# Design review: a nanobody against a Photorhabdus tail fiber protein

Target sequence: MNNKSDEDLELFGIASWREDNAPQVIQQWGIVTRVADKTPVLFPRPFPNACYNVQLTLKAVDDNGYDVASVRAENVSASGFTYCAGEGEIVAFWFAIGS

Starting nanobody sequence: QWQLVESGGGLVQAGGSLRLSCTASGFKYEVAFRGWYRQTAGNEREWVAFIQNEQRINYADSVKGRFTISRDNAKNTVYLQMNSLKPEDTAVYYCAAFVIAGDGQVSPTVYWGQGTPVTVSS

Backbone model:
């Protein structure tokens, strides 16, 4: 059995799909490392029309016991968003959906 | 080899204006984003503004309507026009360059300038 860690998984990417006669759905994902209270994130490819939603999940890291409930995606646009995070919220996974 | 050189800081009275400049050179890959952060003693850096292109510009709430970020691609320079300055804007201002290598890098690498001090007196 190949026991390579989950860290070998693709850490960012883009995929798209379309049902018959429906708008194309574009999904993009990645990881962001905090540089300050706000960190810009660039999507691998700008959404042609709009980014509808960005989801954030803190990477499981012990950050000295800070209770972190304030991570946010702000300034969401077709080309990216702003990761808003406190000092202990160093790394997050992000997922974006749009068209 | 790479450089980020800030200039334009100084002492100004409240209500005054300053224009900061940041010229980038020597980067192996294109700079995807340019931005400004600021830092006061005893605090971490805080975000002020960033620009990807003319259609993607964002400002911190505390500076909206007073500060304008822009860029001159021919000079590889970004500017921060700071109007209606307040004592609360006193800080060391750092420009930042966010670079994405073309080899599957997951997130941009941030590069910082040396900082240019701004003091706004009441």
């Amino acid at each position: 059995m190949n026991n390579k860690s989950d860290e070998d998984l693709e850490l960012f990417g883009i995929a798209s799909w379309r049902e018959d006669n429906a708008p194309q759905v574009i999904q993009q994902w990645g990881i962001v490392t905090r540089v300050a209270d706000k960190t810009p994130v660039l999507f691998p490819r700008p959404f042609p029309n709009a980014c509808y939603n960005v989801q954030l999940t803190l990477k499981a890291v012990d950050d000295n016991g800070y209770d972190v409930a304030s991570v946010r995606a702000e300034n969401v646009s077709a080309s990216g968003f702003t990761y808003c995070a406190g000092e202990g919220e160093i790394v997050a996974f992000w997922f974006a959906i749009g068209s | 080899q790479w450089q980020l050189v800030e200039s334009g800081g100084g002492l100004v009275q409240a209500g005054g204006s300053l224009r900061l400049s940041c010229t980038a050179s020597g980067f192996k890959y294109e700079v995807a984003f340019r931005g400004w952060y600021r830092q006061t003693a005893g605090n971490e850096r805080e975000w002020v503004a960033f620009i990807q292109n003319e259609q993607r510009i964002n400002y911190a709430d505390s500076v909206k309507g007073r500060f304008t970020i822009s860029r001159d691609n021919a000079k590889n320079t970004v500017y921060l026009q700071m109007n209606s300055l307040k004592p609360e804007d006193t800080a060391v201002y750092y420009c930042a360059a966010f670079v994405i290598a073309g080899d599957g890098q997951v997130s941009p690498t941030v590069y910082w300038g040396q900082g240019t001090p701004v003091t706004v007196s009441s």

The target was a putative tail fiber protein from Photorhabdus with a gp53-like C-terminal domain; the sequence may cover just one domain. All structures and binding effects described here were computed, not measured. Numbering runs sequentially along each chain rather than by an antibody scheme.

The site centered on the target strand from K38 to L42, flanked by the R34 to D37 loop and the stretch from N75 to T82. The nanobody met it with all three CDR loops and framework residues Y37, E44, W47 and W112. The starting sequence served as the current lead until a design outranked it.

## CDR2 and the surface around target P40

Q52L changed a CDR2 glutamine that hydrogen-bonded to target S79. Next to the current lead, the variant was predicted to bind far worse. It had no reliable pose, plausibly because leucine cannot supply that hydrogen bond.

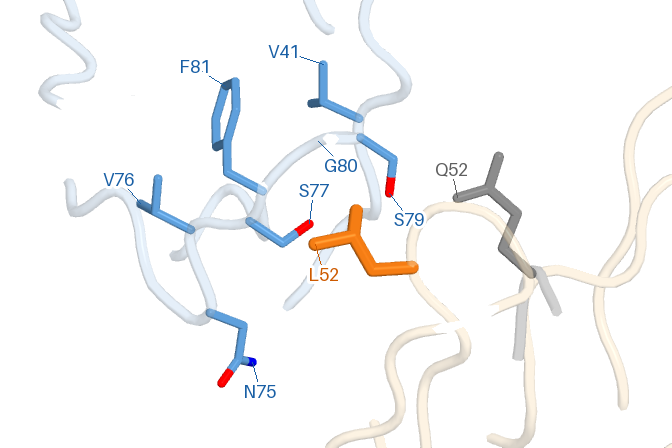
Q52L overlaid on the lead's pose near target S77, S79 and F81, with the old side chain gray, the new one orange and target residues blue. Throughout, dashed lines are the polar contacts of just the one model drawn; some don't hold up in repeat predictions, and the text doesn't count them.

F98V shortened a CDR3 side chain that rested against target V35 and P40. The change disfavored modelled binding and left the pose uncertain. Valine probably could not span the nonpolar patch the ring had covered.

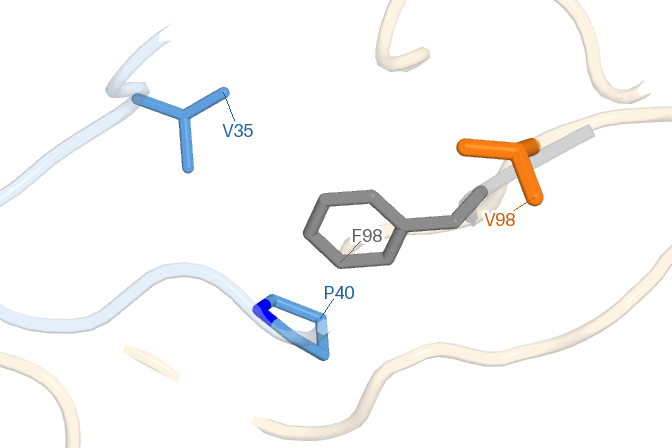
F98V overlaid on the lead's pose beside target V35 and P40.

F50L replaced a CDR2 ring that only grazed target P40 and T82. In silico, it lowered affinity. No dependable pose emerged, and such light contacts do not readily explain the loss.

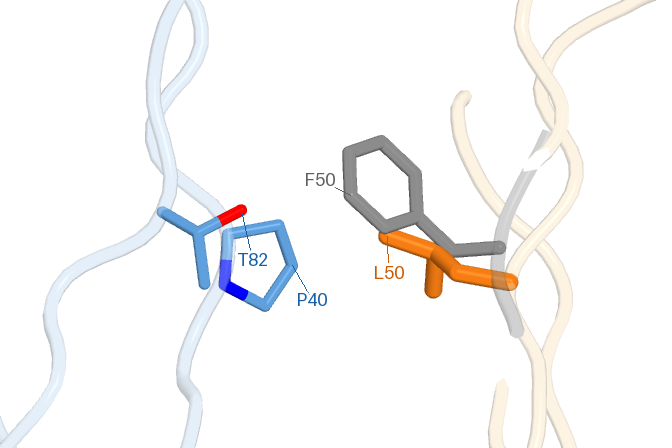
F50L beside target P40 and T82.

The next design paired F50L with V106E, at a CDR3 valine lying against target F12. The pair was expected to weaken binding greatly. The pose was unresolved, but the loss exceeded that of F50L alone, suggesting that a charge suited this aromatic neighbor poorly.

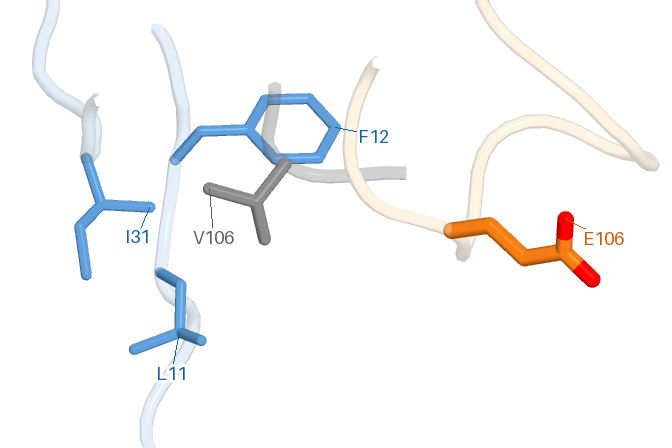
V106E overlaid on the lead's pose near target L11, F12 and I31.

F33I and F98Q removed two rings, the first in CDR1 against target P40 and L42, the second against V35 and P40. This variant was predicted to bind worse than the current lead and had no settled pose. A polar amide on the nonpolar patch may have been costly, though neither change was tested alone.

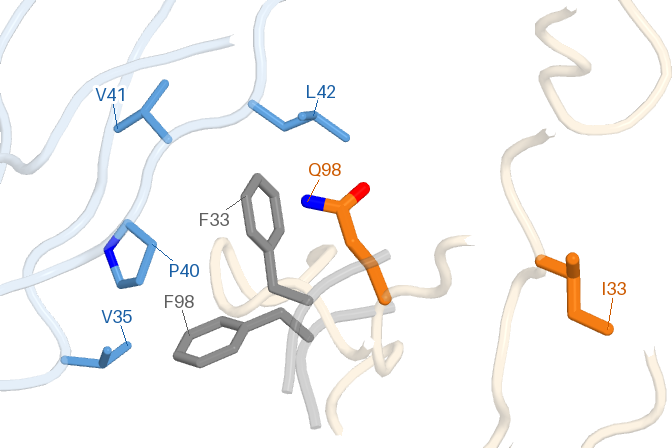
F33I and F98Q with target V35, P40, V41 and L42.

F33W enlarged the CDR1 ring over target P40 and L42. Its influence on computed binding was about neutral. Tryptophan kept both contacts, but the pose shifted: binder S107 gained a hydrogen bond to the target I31 backbone, while binder R56 lost its contact with G80 and its bond to the F81 backbone. These effects may have cancelled.

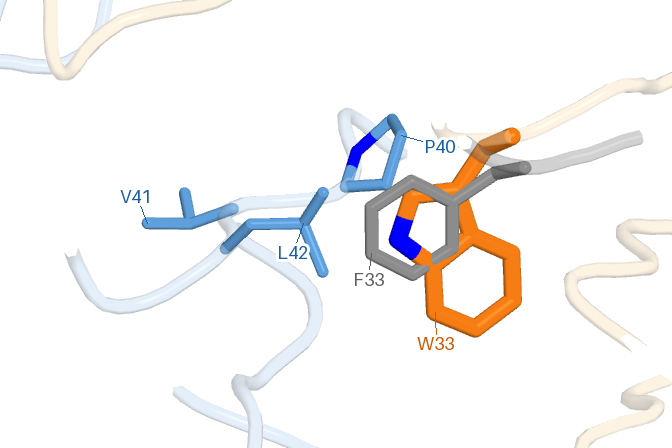
F33W beside target P40, V41 and L42.

Q52K replaced the partner of target S79, alongside S107Y at a CDR3 position with no steady contact. In silico, affinity fell sharply, and the binder could not be placed reliably. Either the charged lysine or the bulky tyrosine could have been responsible.

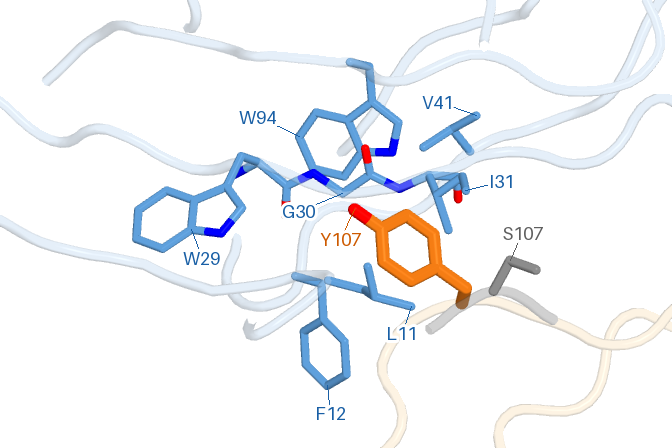
S107Y overlaid on the lead's pose near target F12, W29, I31 and W94.

Q52Y put a ring in place of the glutamine bonded to target S79. It was expected to weaken binding severely and gave no trustworthy pose. Tyrosine can hydrogen-bond, so the position seemed to need glutamine's shape as well as its polarity.

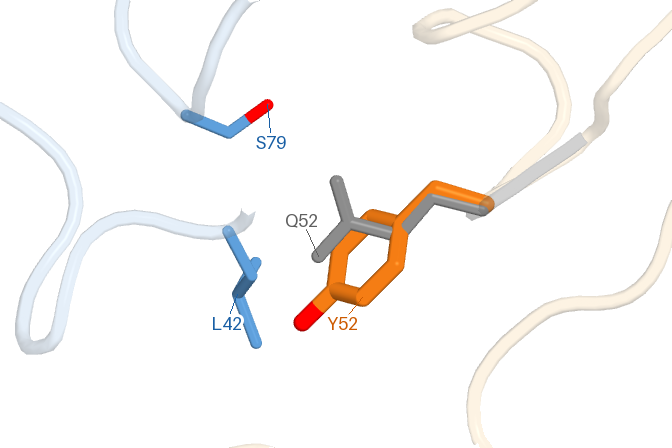
Q52Y overlaid on the lead's pose near target L42 and S79.

F98Y added a hydroxyl to the ring covering target V35 and P40. Predicted binding was far worse than for the current lead, with the pose undetermined. The nonpolar patch may have offered the hydroxyl neither room nor a partner.

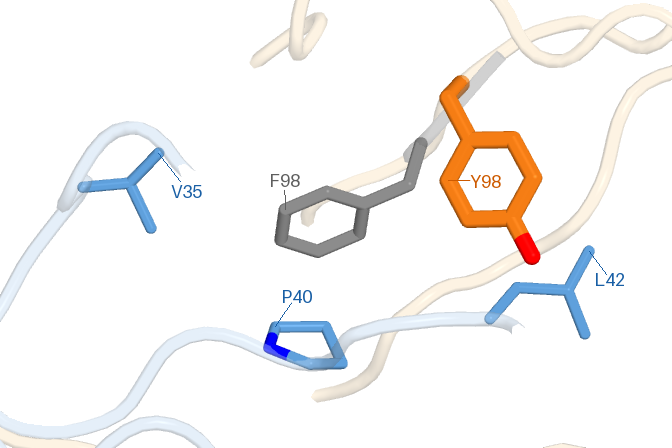
F98Y overlaid on the lead's pose near target V35, P40 and L42.

F50W widened the ring that skimmed target P40 and T82. It had little influence on modelled binding and was not kept. Tryptophan lay against target K38, T39, P40 and T82, but binder R56 again lost its G80 contact and F81 backbone bond, perhaps offsetting the added surface.

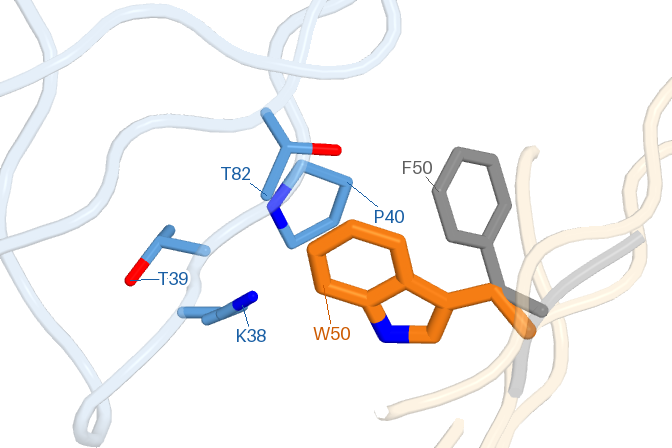
F50W with target K38, T39, P40 and T82.

## CDR3 beside target V35

V110E introduced a charge where a CDR3 valine touched target V35. In silico, it lowered affinity steeply. No credible pose remained, probably because a carboxylate is costly to bury against a nonpolar side chain.

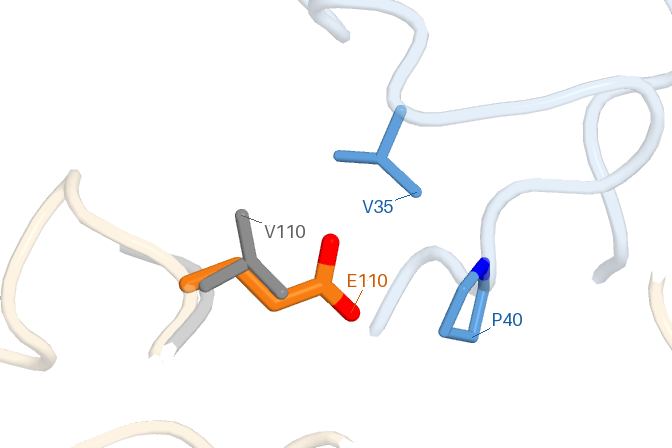
V110E overlaid on the lead's pose near target V35 and P40.

V110Y tried an aromatic residue at the same contact with target V35. It was expected to weaken binding, though less than glutamate had. The pose was again doubtful, and the ring may have been too large.

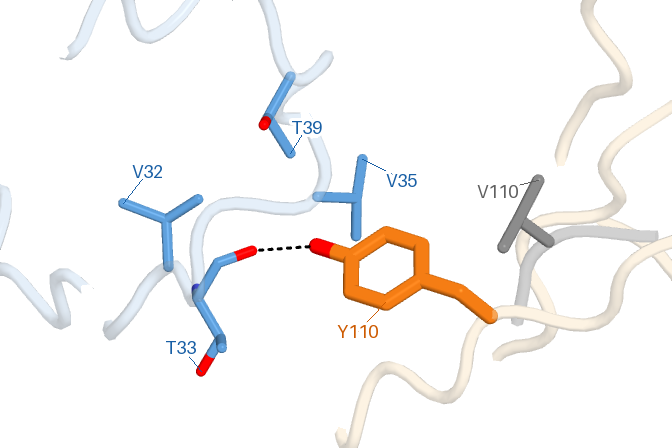
V110Y near target V32, T33, V35 and T39.

## CDR1 and CDR3 along the target strand

A32L lengthened a CDR1 residue that just reached target L42. The variant was predicted to bind about as well as the current lead, still the starting design. Leucine made fuller contact with L42, which apparently added little.

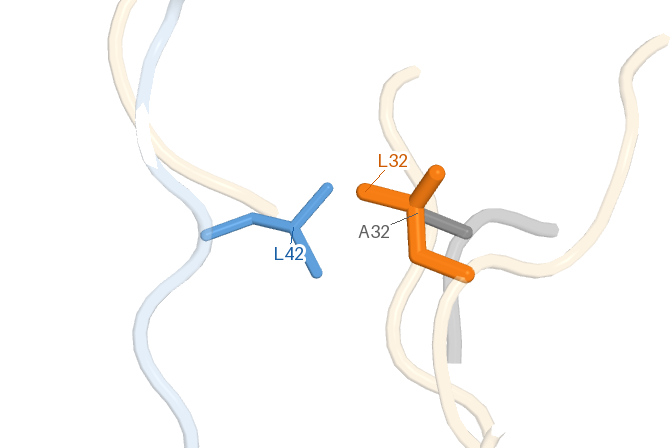
A32L beside target L42.

F33V trimmed the neighboring ring, which sat on target P40 and L42. The change favored computed binding, and this design became the current lead. Valine kept both contacts. Since tryptophan had been tolerated, bulk seemed permissible but unnecessary, and a compact side chain may have fitted more easily.

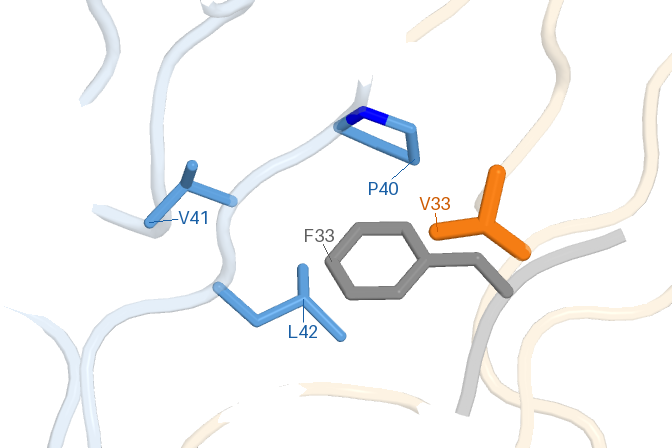
F33V beside target P40, V41 and L42.

G104Q added a side chain at a CDR3 glycine with no lasting target contact. In silico, affinity stayed about the same, and the change was dropped. Glutamine found no steady partner either.

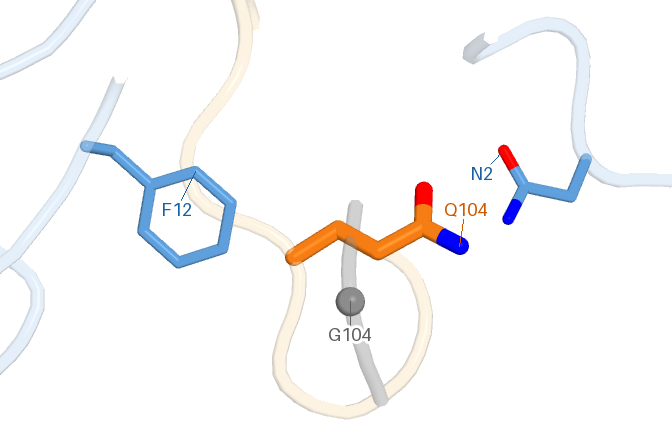
G104Q with target N2 and F12.

V33K and F50K put lysines at nonpolar contacts: in the current lead, V33 met target P40 and L42, and F50 lay along K38, T39 and P40. The pair was expected to weaken binding greatly and yielded no clear pose. Buried charge or repulsion from target K38 could explain this, but neither change was isolated.

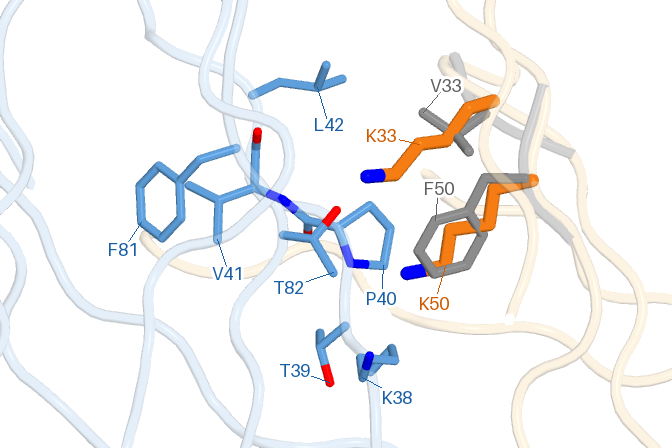
V33K and F50K overlaid on the lead's pose near target K38, T39, P40 and L42.

I100L and P108Q altered CDR3, where isoleucine touched target L42 and proline brushed P40. The variant was predicted to bind better than the current lead and replaced it. L100 reached both L42 and P44, while Q108 hydrogen-bonded to the backbone of P40 and L42. Binder V106 moved from target F12 to P44, and binder A32 and Y37 gained contacts with L42 and V35, respectively. The backbone bonds and wider nonpolar contact may both have helped, so the credit belongs to the pair.

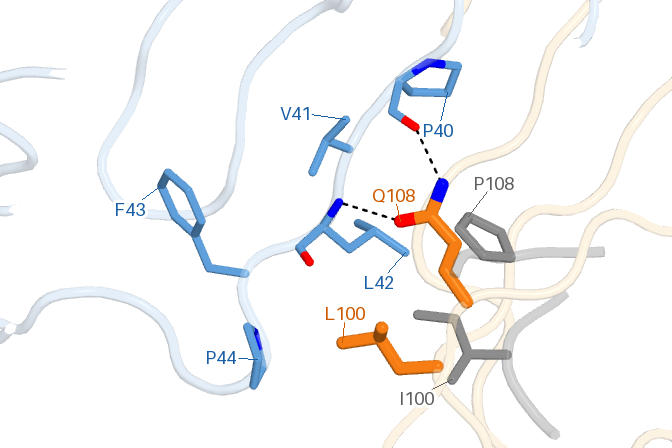
I100L and P108Q along target P40 through P44.

V31N made a CDR1 residue polar at a position without steady target contact. It favored modelled binding and was carried forward. Asparagine only grazed target L42. Binder R56 regained a hydrogen bond to the target V41 backbone, while binder A32 and V110 lost their contacts with L42 and V35. These mixed shifts do not clearly explain the gain, which may have been indirect.

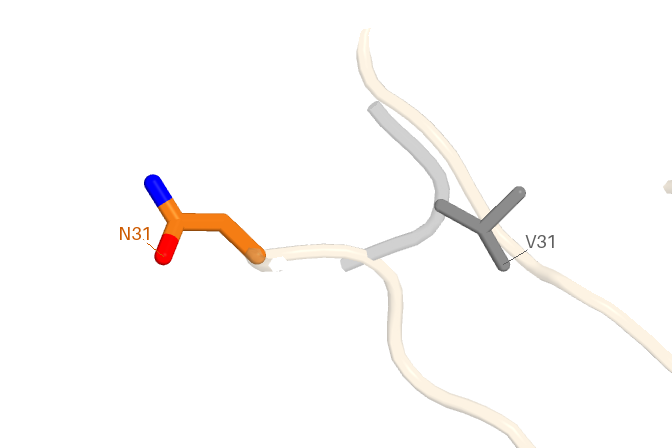
V31N with the previous binder overlaid on the new pose and no target residue close enough to draw.

F98Y was tried again in this background, where the ring still covered target V35 and P40. In silico, affinity dropped far below that of the current lead. Tyrosine retained both contacts this time, pointing to the hydroxyl itself as the likely cost.

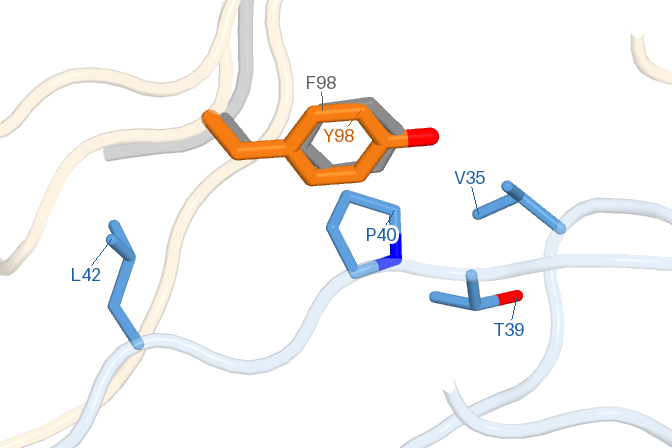
F98Y with target V35, T39, P40 and L42.

## The whole interface

The best design carried V31N, F33V, I100L and P108Q. It was predicted to bind far better than the start, with moderate confidence in its modelled interface.

Final sequence: QWQLVESGGGLVQAGGSLRLSCTASGFKYENAVRGWYRQTAGNEREWVAFIQNEQRINYADSVKGRFTISRDNAKNTVYLQMNSLKPEDTAVYYCAAFVLAGDGQVSQTVYWGQGTPVTVSS

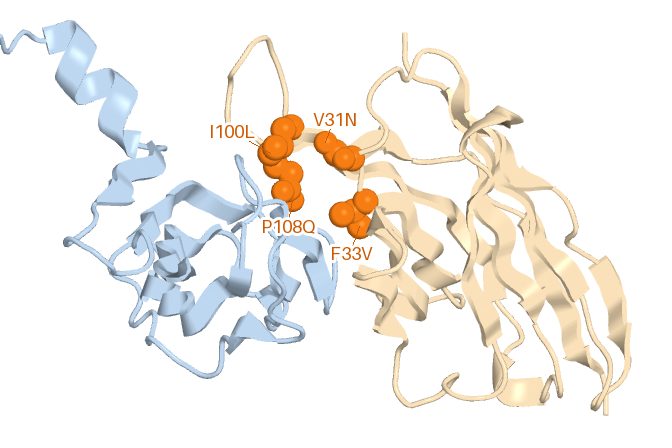
The final complex, with the target pale blue, the binder pale orange and side chains that differ from the start as orange spheres.

The predictions favored nonpolar cover over target V35, P40, L42 and P44. On the binder, that meant phenylalanine at 98, a compact valine at 33, an aromatic ring at 50 and aliphatic residues at 100 and 106. They also favored well-placed polar groups: Q52 toward target S79, Q108 (tested only with L100) toward the strand backbone, and asparagine at 31. Binder R56, N58 and the framework contacts, including the salt bridge from E44 to target R34, were never varied, so their preferences remain unknown.

The predictions disfavored replacing binder Q52 or F98, even by tyrosine, as well as leucine at 50 and glutamate or tyrosine at 110. Every design that put a new charge against the target's nonpolar surface was predicted to bind far worse.